How does a protein take hold of a surface where greasy and charged side chains lie side by side? That is the problem posed by this site on a SmpA/OmlA domain-containing lipoprotein from Thalassospira, where strands and loops mix aromatic and aliphatic groups with acids and bases. The binder is a nanobody, numbered sequentially along its chain, as is the target. Structures and binding outcomes alike come from modelling, so each verdict is a prediction and none is a measurement.

The target sequence is: MPPHVKAIIAPLLAILLISCDDGTGYYREKINELVPIGTTEQVTLEEVTGIGWIYTYDPLDNSYLVYDPKQNENTFVRVGIKIYLDDQRKVKNINIRSFANFM

The starting nanobody is: EVQLVESGGGLVQPGGSLRLSCVGSGRLSSIDGLGWYRQAPGQEPEFLARIFPNGQTLYADSVKGRFTISRDLAKSTVYLQMDYLKPEDTAVYYCNALLLRYGEEAWGQGTQVTVSS

Structure prediction before any mutation:
Amino acid sequence: MPPHVKAIIAPLLAILLISCDDGTGYYREKINELVPIGTTEQVTLEEVTGIGWIYTYDPLDNSYLVYDPKQNENTFVRVGIKIYLDDQRKVKNINIRSFANFM
Amino acid sequence: EVQLVESGGGLVQPGGSLRLSCVGSGRLSSIDGLGWYRQAPGQEPEFLARIFPNGQTLYADSVKGRFTISRDLAKSTVYLQMDYLKPEDTAVYYCNALLLRYGEEAWGQGTQVTVSS
């Protein structure tokens, strides 16, 4: 749904937002199943690579950027996953977002 | 932030080979994947190949076995080796970079490949 729909009609937009899928639902369900809060770094990376996803470590915030490469067939929407670690290198938070890109 | 420039396109006969280059500049450490797409007139863009920071590669089924993606990190360059070219491979070829931590992608200007007898 384009961002300008928010400015058109608030009540209708609220109904549409309840039913809209921003592309993150599958990824949220999948990552929560594989990598619950408290999962160790090693198990996290094993689970992610075990389903064919890739990762890159970000030392600035002690996180892993995780990406499902099957998304390459979609030129318009991407989903990124950031898995944050605590001081004991266990999962403390997971952030999932989608973003649009137009060629 | 990141600029990509493709080169190496041209006219080639069916069955021939061509190597495309994509030179990157800017914040290259921010790149989470480098890839190639193509678009023929009147068609939707088509994903071809991608290489990830860990060296893992991915290919579309339509080009698997004929196209090879590679990189030269010292030259900040990604390549697409295209073998056994067919008239159906005629398109503009685009280089693409994923900048996932910024929610962005970068695209080059494209290079024309024409396969014709």

What does Leu98Asp, in the binder's CDR3, do to target engagement? It probably weakens it. Leu98 rests against the target's Tyr67 and Arg78, and with aspartate the model finds no reliable way to dock the binder. An acid near arginine looks attractive, but the lost nonpolar surface may matter more. Leucine stays.

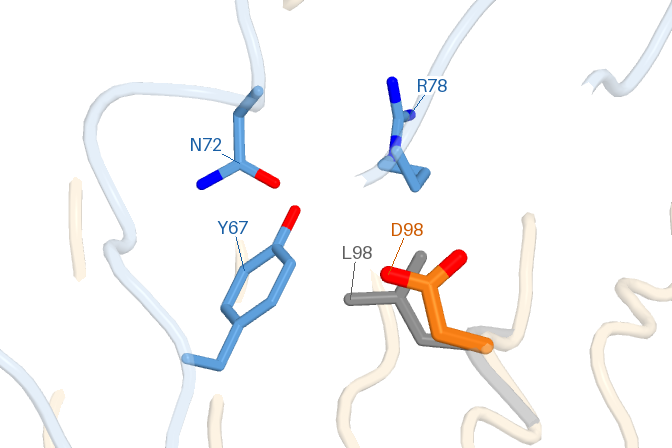
Leu98Asp, overlaid on the earlier pose near target Tyr67 and Arg78, with the old side chain gray, the new one orange and the target blue. Only one of the repeated predictions is pictured each time, with dashes for its possible hydrogen bonds; only those that persist from model to model count as bonds in the text.

Is a variant with Leu100Ile and Gly103Trp, both in CDR3, worth making for tighter binding? Yes, it is predicted to bind far better, and it becomes the best design so far. Gly103 only grazes the target, whereas tryptophan spreads across its Gly80, Lys82, Asn95, Arg97 and Phe99. Ile100 keeps target Leu65 and Tyr67 but leaves Phe99, and binder Arg101 gains a backbone hydrogen bond to target Lys82. The broad ring is a plausible cause, though the swaps arrive together.

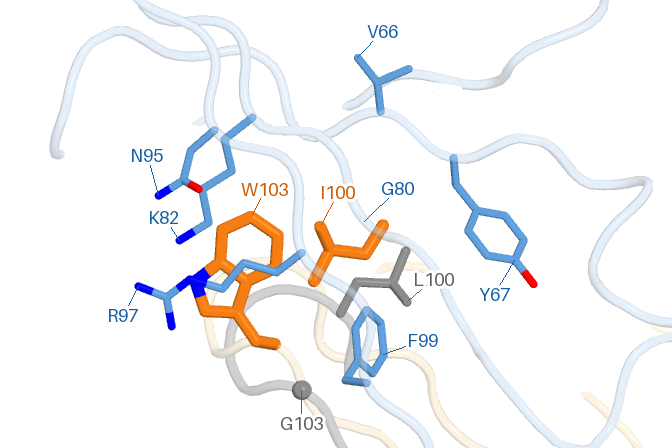
Leu100Ile and Gly103Trp with target Tyr67, Gly80, Lys82, Asn95, Arg97 and Phe99.

Does Leu58Arg, in CDR2, help or hurt? It is predicted to help, and is carried forward. Leucine lies against target Pro69, while arginine hydrogen-bonds to the backbone of Pro69 and Gln71 and leans on Lys70. The binder's framework residues Tyr37 and Phe47 also shift toward target Glu73 and Asn74, so the gain may involve that whole loop.

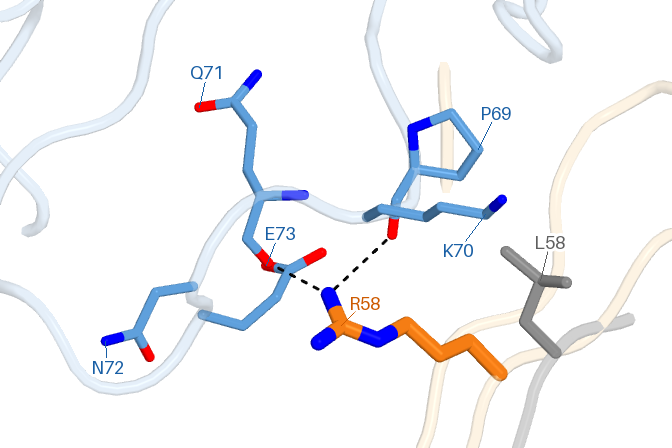
Leu58Arg beside the target loop from Pro69 to Glu73.

Which binds more tightly, the best design so far or a variant with Arg50Phe in CDR2 and Arg101Asn in CDR3? The existing design, by a wide predicted margin. Binder Arg50 forms a salt bridge with target Glu73, and Arg101 with target Asp58. Without them, no dependable pose emerges. Losing those charge pairs is a likely reason, but the blame cannot be divided.

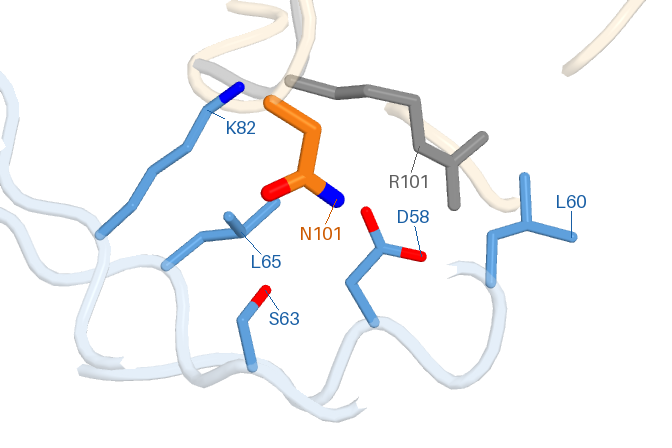
Arg101Asn, overlaid on the earlier pose near target Asp58, Leu60 and Lys82.

Should Asp32Ser, in CDR1, be a priority? No, predicted binding falls. Aspartate hydrogen-bonds to target Thr56 and sits against Leu65. Serine, perhaps too short, loses the bond and hardly reaches Leu65, and the binder's backbone bond to target Lys82 also disappears.

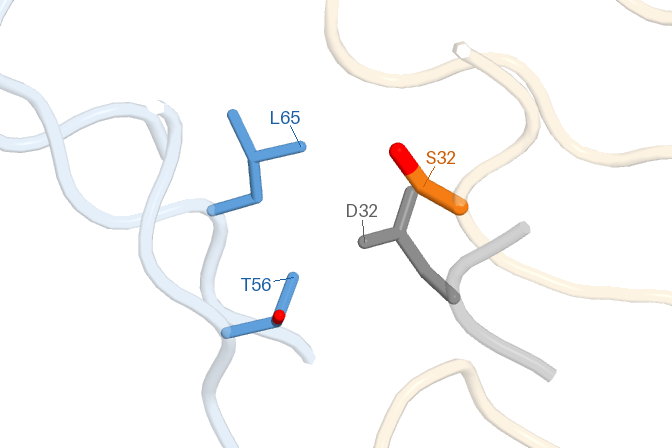
Asp32Ser with target Thr56 and Leu65.

Would Glu105Met, in CDR3, loosen the binder's grip? No, the modelled grip stays about the same, and glutamate is kept. Methionine gives up a salt bridge with target Arg78 but lies along Arg78, Phe99 and Asn101. Nonpolar contact may make up for the charge pair.

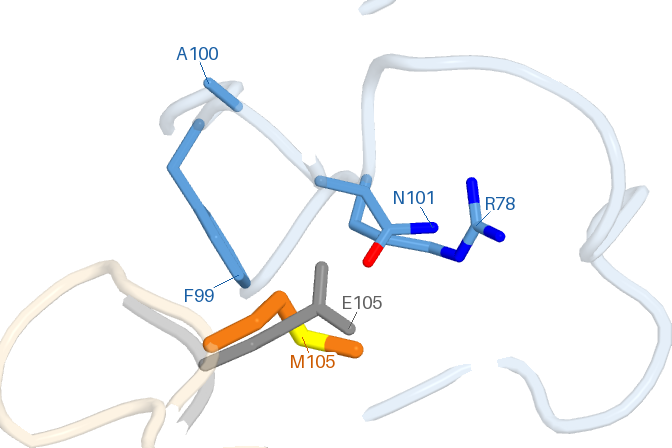
Glu105Met with target Arg78, Phe99 and Asn101.

What follows from Phe52Ser, in CDR2? Probably much weaker engagement. The phenyl ring covers a hydrophobic patch made by target Ile54, Tyr67 and Pro69. With serine the model cannot settle on a pose, presumably because so small and polar a group leaves that patch bare.

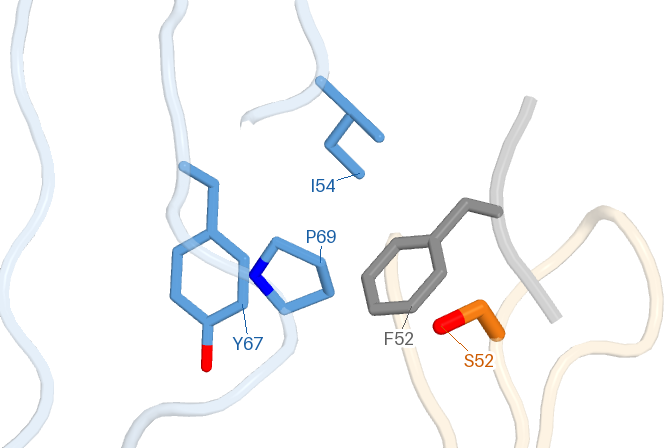
Phe52Ser with target Ile54, Tyr67 and Pro69.

Is Phe52Arg with Ile100Leu worth synthesizing? No, it probably binds far worse. Arg52 keeps target Ile54 but loses Tyr67 and Pro69, while Leu100 trades target Leu65 for Phe99. The serine result makes the missing ring a suspect, although either swap could contribute.

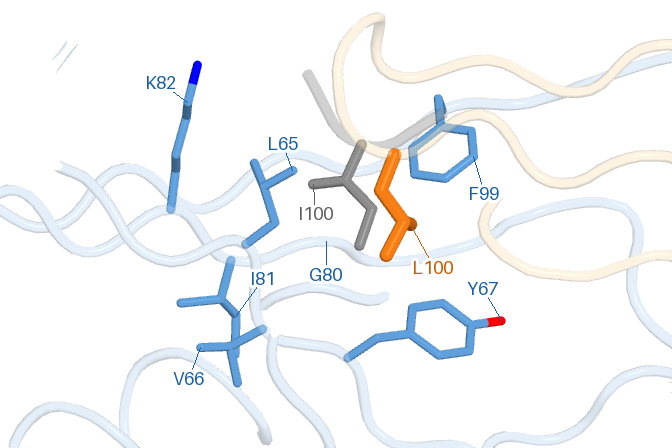
Ile100Leu with target Leu65, Tyr67 and Phe99.

Do Ile100Val and Arg101His help or hurt? They are predicted to hurt. The smaller valine keeps target Leu65 but loses Tyr67. Histidine hydrogen-bonds to target Asp58, but arginine's salt bridge, its contact with Leu60 and the backbone bond to Lys82 are gone. Shorter reach at either position could explain the decline.

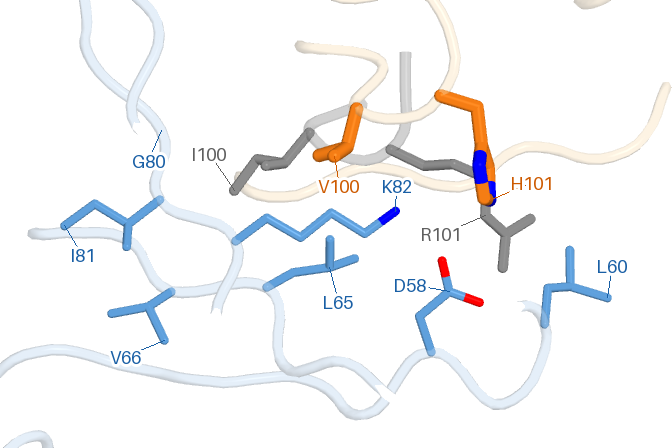
Ile100Val and Arg101His with target Asp58, Leu60, Leu65 and Lys82.

Which holds the target more tightly, a variant with Arg58Tyr and Glu105Leu or the best design so far? Neither; they look equivalent in the model, so nothing changes. Tyr58 rests on target Pro69 and Lys70 without arginine's hydrogen bonds, and Leu105 keeps target Phe99 and Asn101 without the salt bridge. These polar links appear replaceable here.

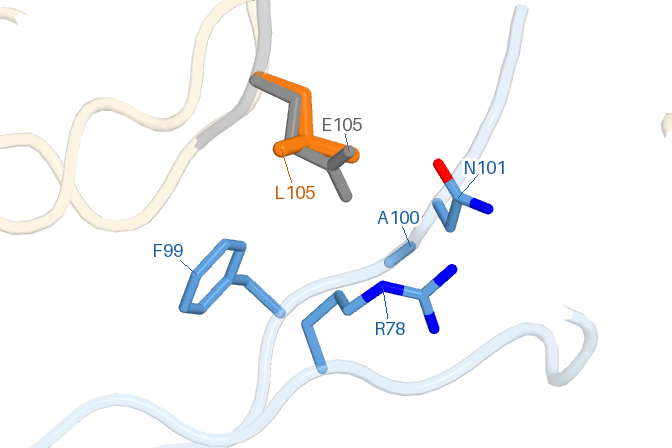
Glu105Leu with target Arg78, Phe99 and Asn101.

Do Pro53Thr in CDR2 and Glu104Asp in CDR3 deserve priority? Not particularly; predicted binding is about unchanged, and neither is kept. Both original residues only brush the target. Thr53 gains a hydrogen bond to target Thr56, and Asp104 to target Asn101. Such bonds may merely replace ones made with water.

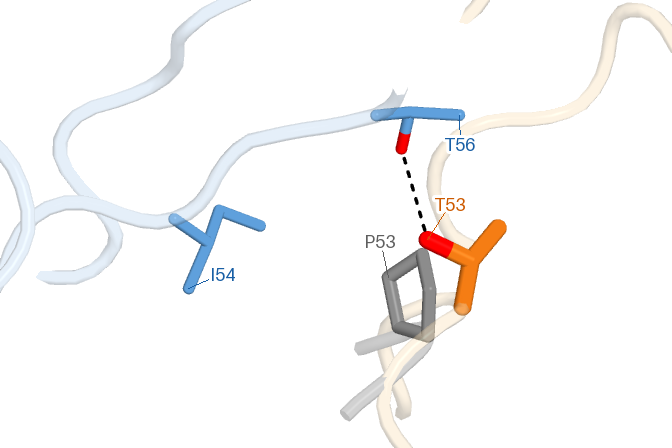
Pro53Thr with target Ile54 and Thr56.

Would the binder lose grip with Asn96Thr, at the base of CDR3? No, its expected grip is much the same, and asparagine stays. Asn96 scarcely meets target Asn101, and threonine makes no lasting contact. Elsewhere, binder Ile100 gains target Lys82 while Tyr37 loses a hydrogen bond to target Glu73. Position 96 seems peripheral.

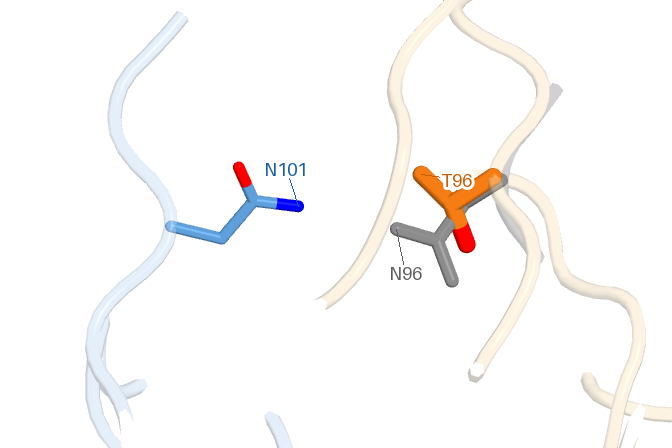
Asn96Thr near target Asn101.

How does engagement respond to Ile100Val with Arg101Asn? It probably becomes far weaker. Valine only skims target Leu65 and Phe99, and the new asparagine touches Leu65 but loses Asp58, Leu60 and Lys82. The earlier valine variant differs only in having His101 and suffers less, which suggests that keeping a link to target Asp58 matters.

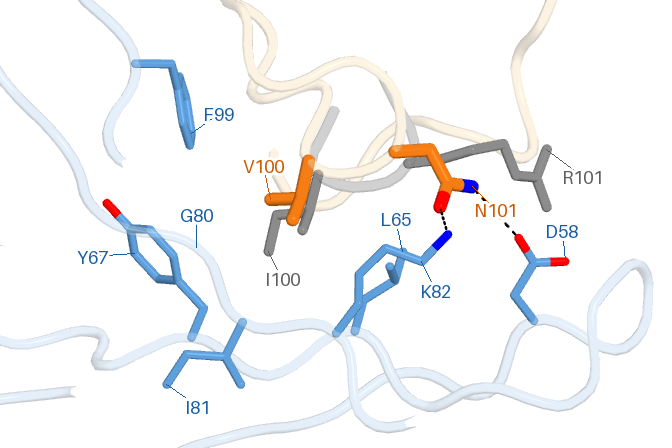
Ile100Val and Arg101Asn with target Asp58, Leu65, Lys82 and Phe99.

Is Ile31Leu in CDR1, together with Phe52Tyr, worth making? Likely yes; predicted binding improves, and this becomes the best design so far. Ile31 has no persistent contact, but leucine settles against target Thr56, Asp58 and Leu65, and the backbone of binder residues 31 and 33 hydrogen-bonds to target Tyr67. Tyr52 preserves the ring's contacts with target Ile54, Tyr67 and Pro69. A better seated CDR1 may explain the gain, but neither swap is tested alone.

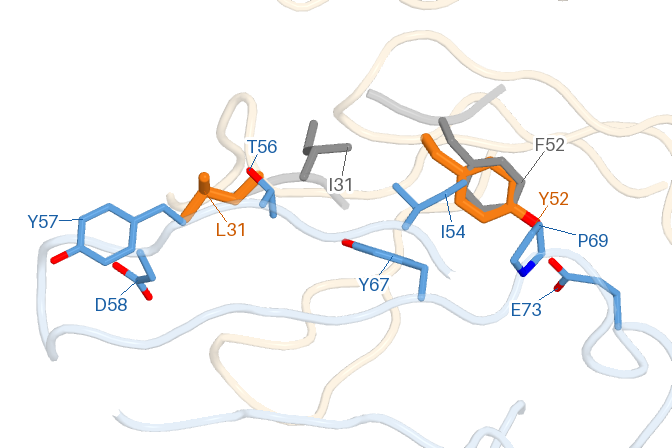
Ile31Leu and Phe52Tyr with target Ile54, Thr56, Asp58, Tyr67 and Pro69.

Are Arg50Tyr and Trp103Lys a help or a hindrance? A large hindrance, the model predicts. Tyr50 meets target Asn72 and loses the salt bridge to Glu73. Lys103 shrinks tryptophan's broad footprint to target Arg97, whose positive charge it shares, and binder Leu31 slips off target Thr56 and Leu65. Lost surface, repulsion and the broken charge pair could all contribute.

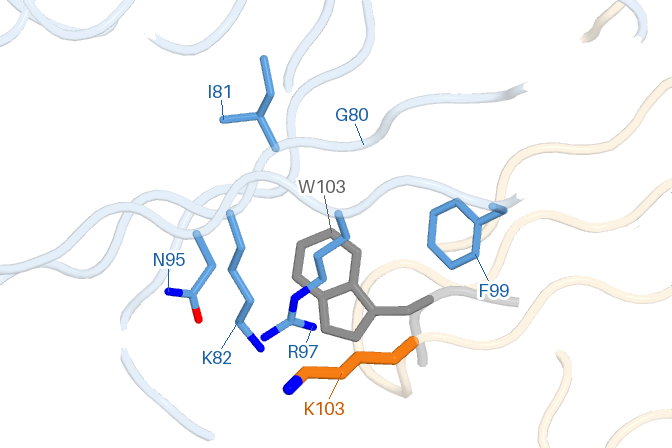
Trp103Lys with target Lys82, Asn95, Arg97 and Phe99.

Does Glu105Ile bind more tightly than the best design so far? The two are predicted to be about equal, so glutamate remains. Isoleucine lies against target Arg78, Phe99 and Asn101, while the salt bridge and binder Tyr37's hydrogen bond to Arg78 disappear. As with methionine and leucine, a nonpolar side chain seems to serve as well.

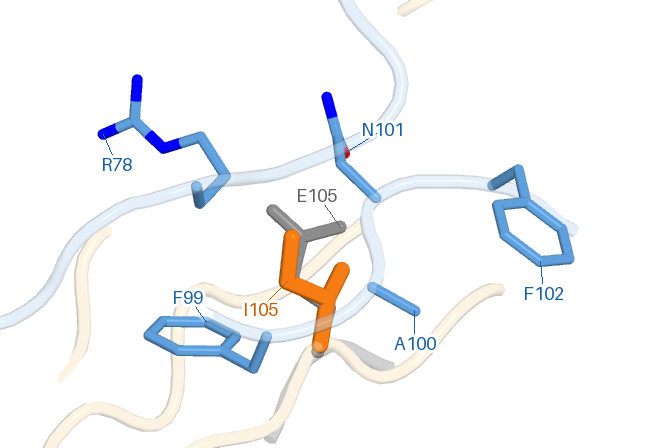
Glu105Ile with target Arg78, Phe99 and Asn101.

Should Arg58Leu be prioritized? There is no particular reason to; predicted binding hardly moves, and arginine stays. Leucine gives up the hydrogen bonds to the target's backbone and only brushes its Pro69 and Glu73. Yet the opposite swap was favored earlier. The contacts do not explain the difference, though arginine's value may depend on the rest of the binder.

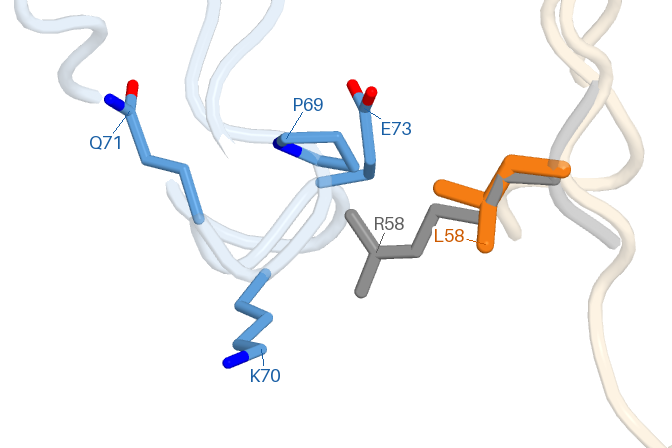
Arg58Leu with target Pro69, Lys70, Gln71 and Glu73.

The best design overall carries Ile31Leu, Phe52Tyr, Leu58Arg, Leu100Ile and Gly103Trp. It has a confidently modelled interface and is predicted to bind far better than the start.

Its sequence is: EVQLVESGGGLVQPGGSLRLSCVGSGRLSSLDGLGWYRQAPGQEPEFLARIYPNGQTRYADSVKGRFTISRDLAKSTVYLQMDYLKPEDTAVYYCNALLIRYWEEAWGQGTQVTVSS

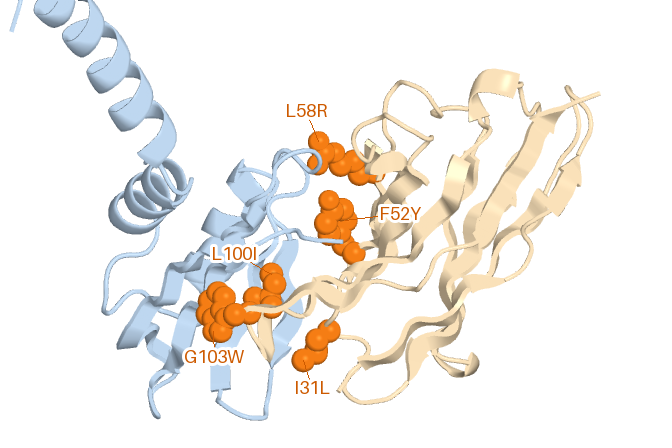
The final complex, with the target pale blue, the binder pale orange and side chains that differ from the start as orange spheres.

So what does this target want? The predictions favor nonpolar cover for its strands: an aromatic ring at binder position 52 over target Ile54, Tyr67 and Pro69, and leucine at 98 against Tyr67 and Arg78. They also favor binder Trp103 across target Gly80, Lys82, Asn95, Arg97 and Phe99, with binder Leu31 and Ile100 around target Leu65, although these three are judged only in paired swaps.

Among polar contacts, they favor keeping binder Asp32 for target Thr56 and, again from paired swaps, binder Arg101 for target Asp58 and Arg50 for target Glu73. Binder positions 53, 96, 104 and 105 tolerate the changes tried, as does 58 in the later designs. The choices predicted to be best avoided are aspartate at 98, serine at 32 or 52, and combinations that remove the ring at 52 or 103, shorten Ile100, or give up the arginine at 50 or 101.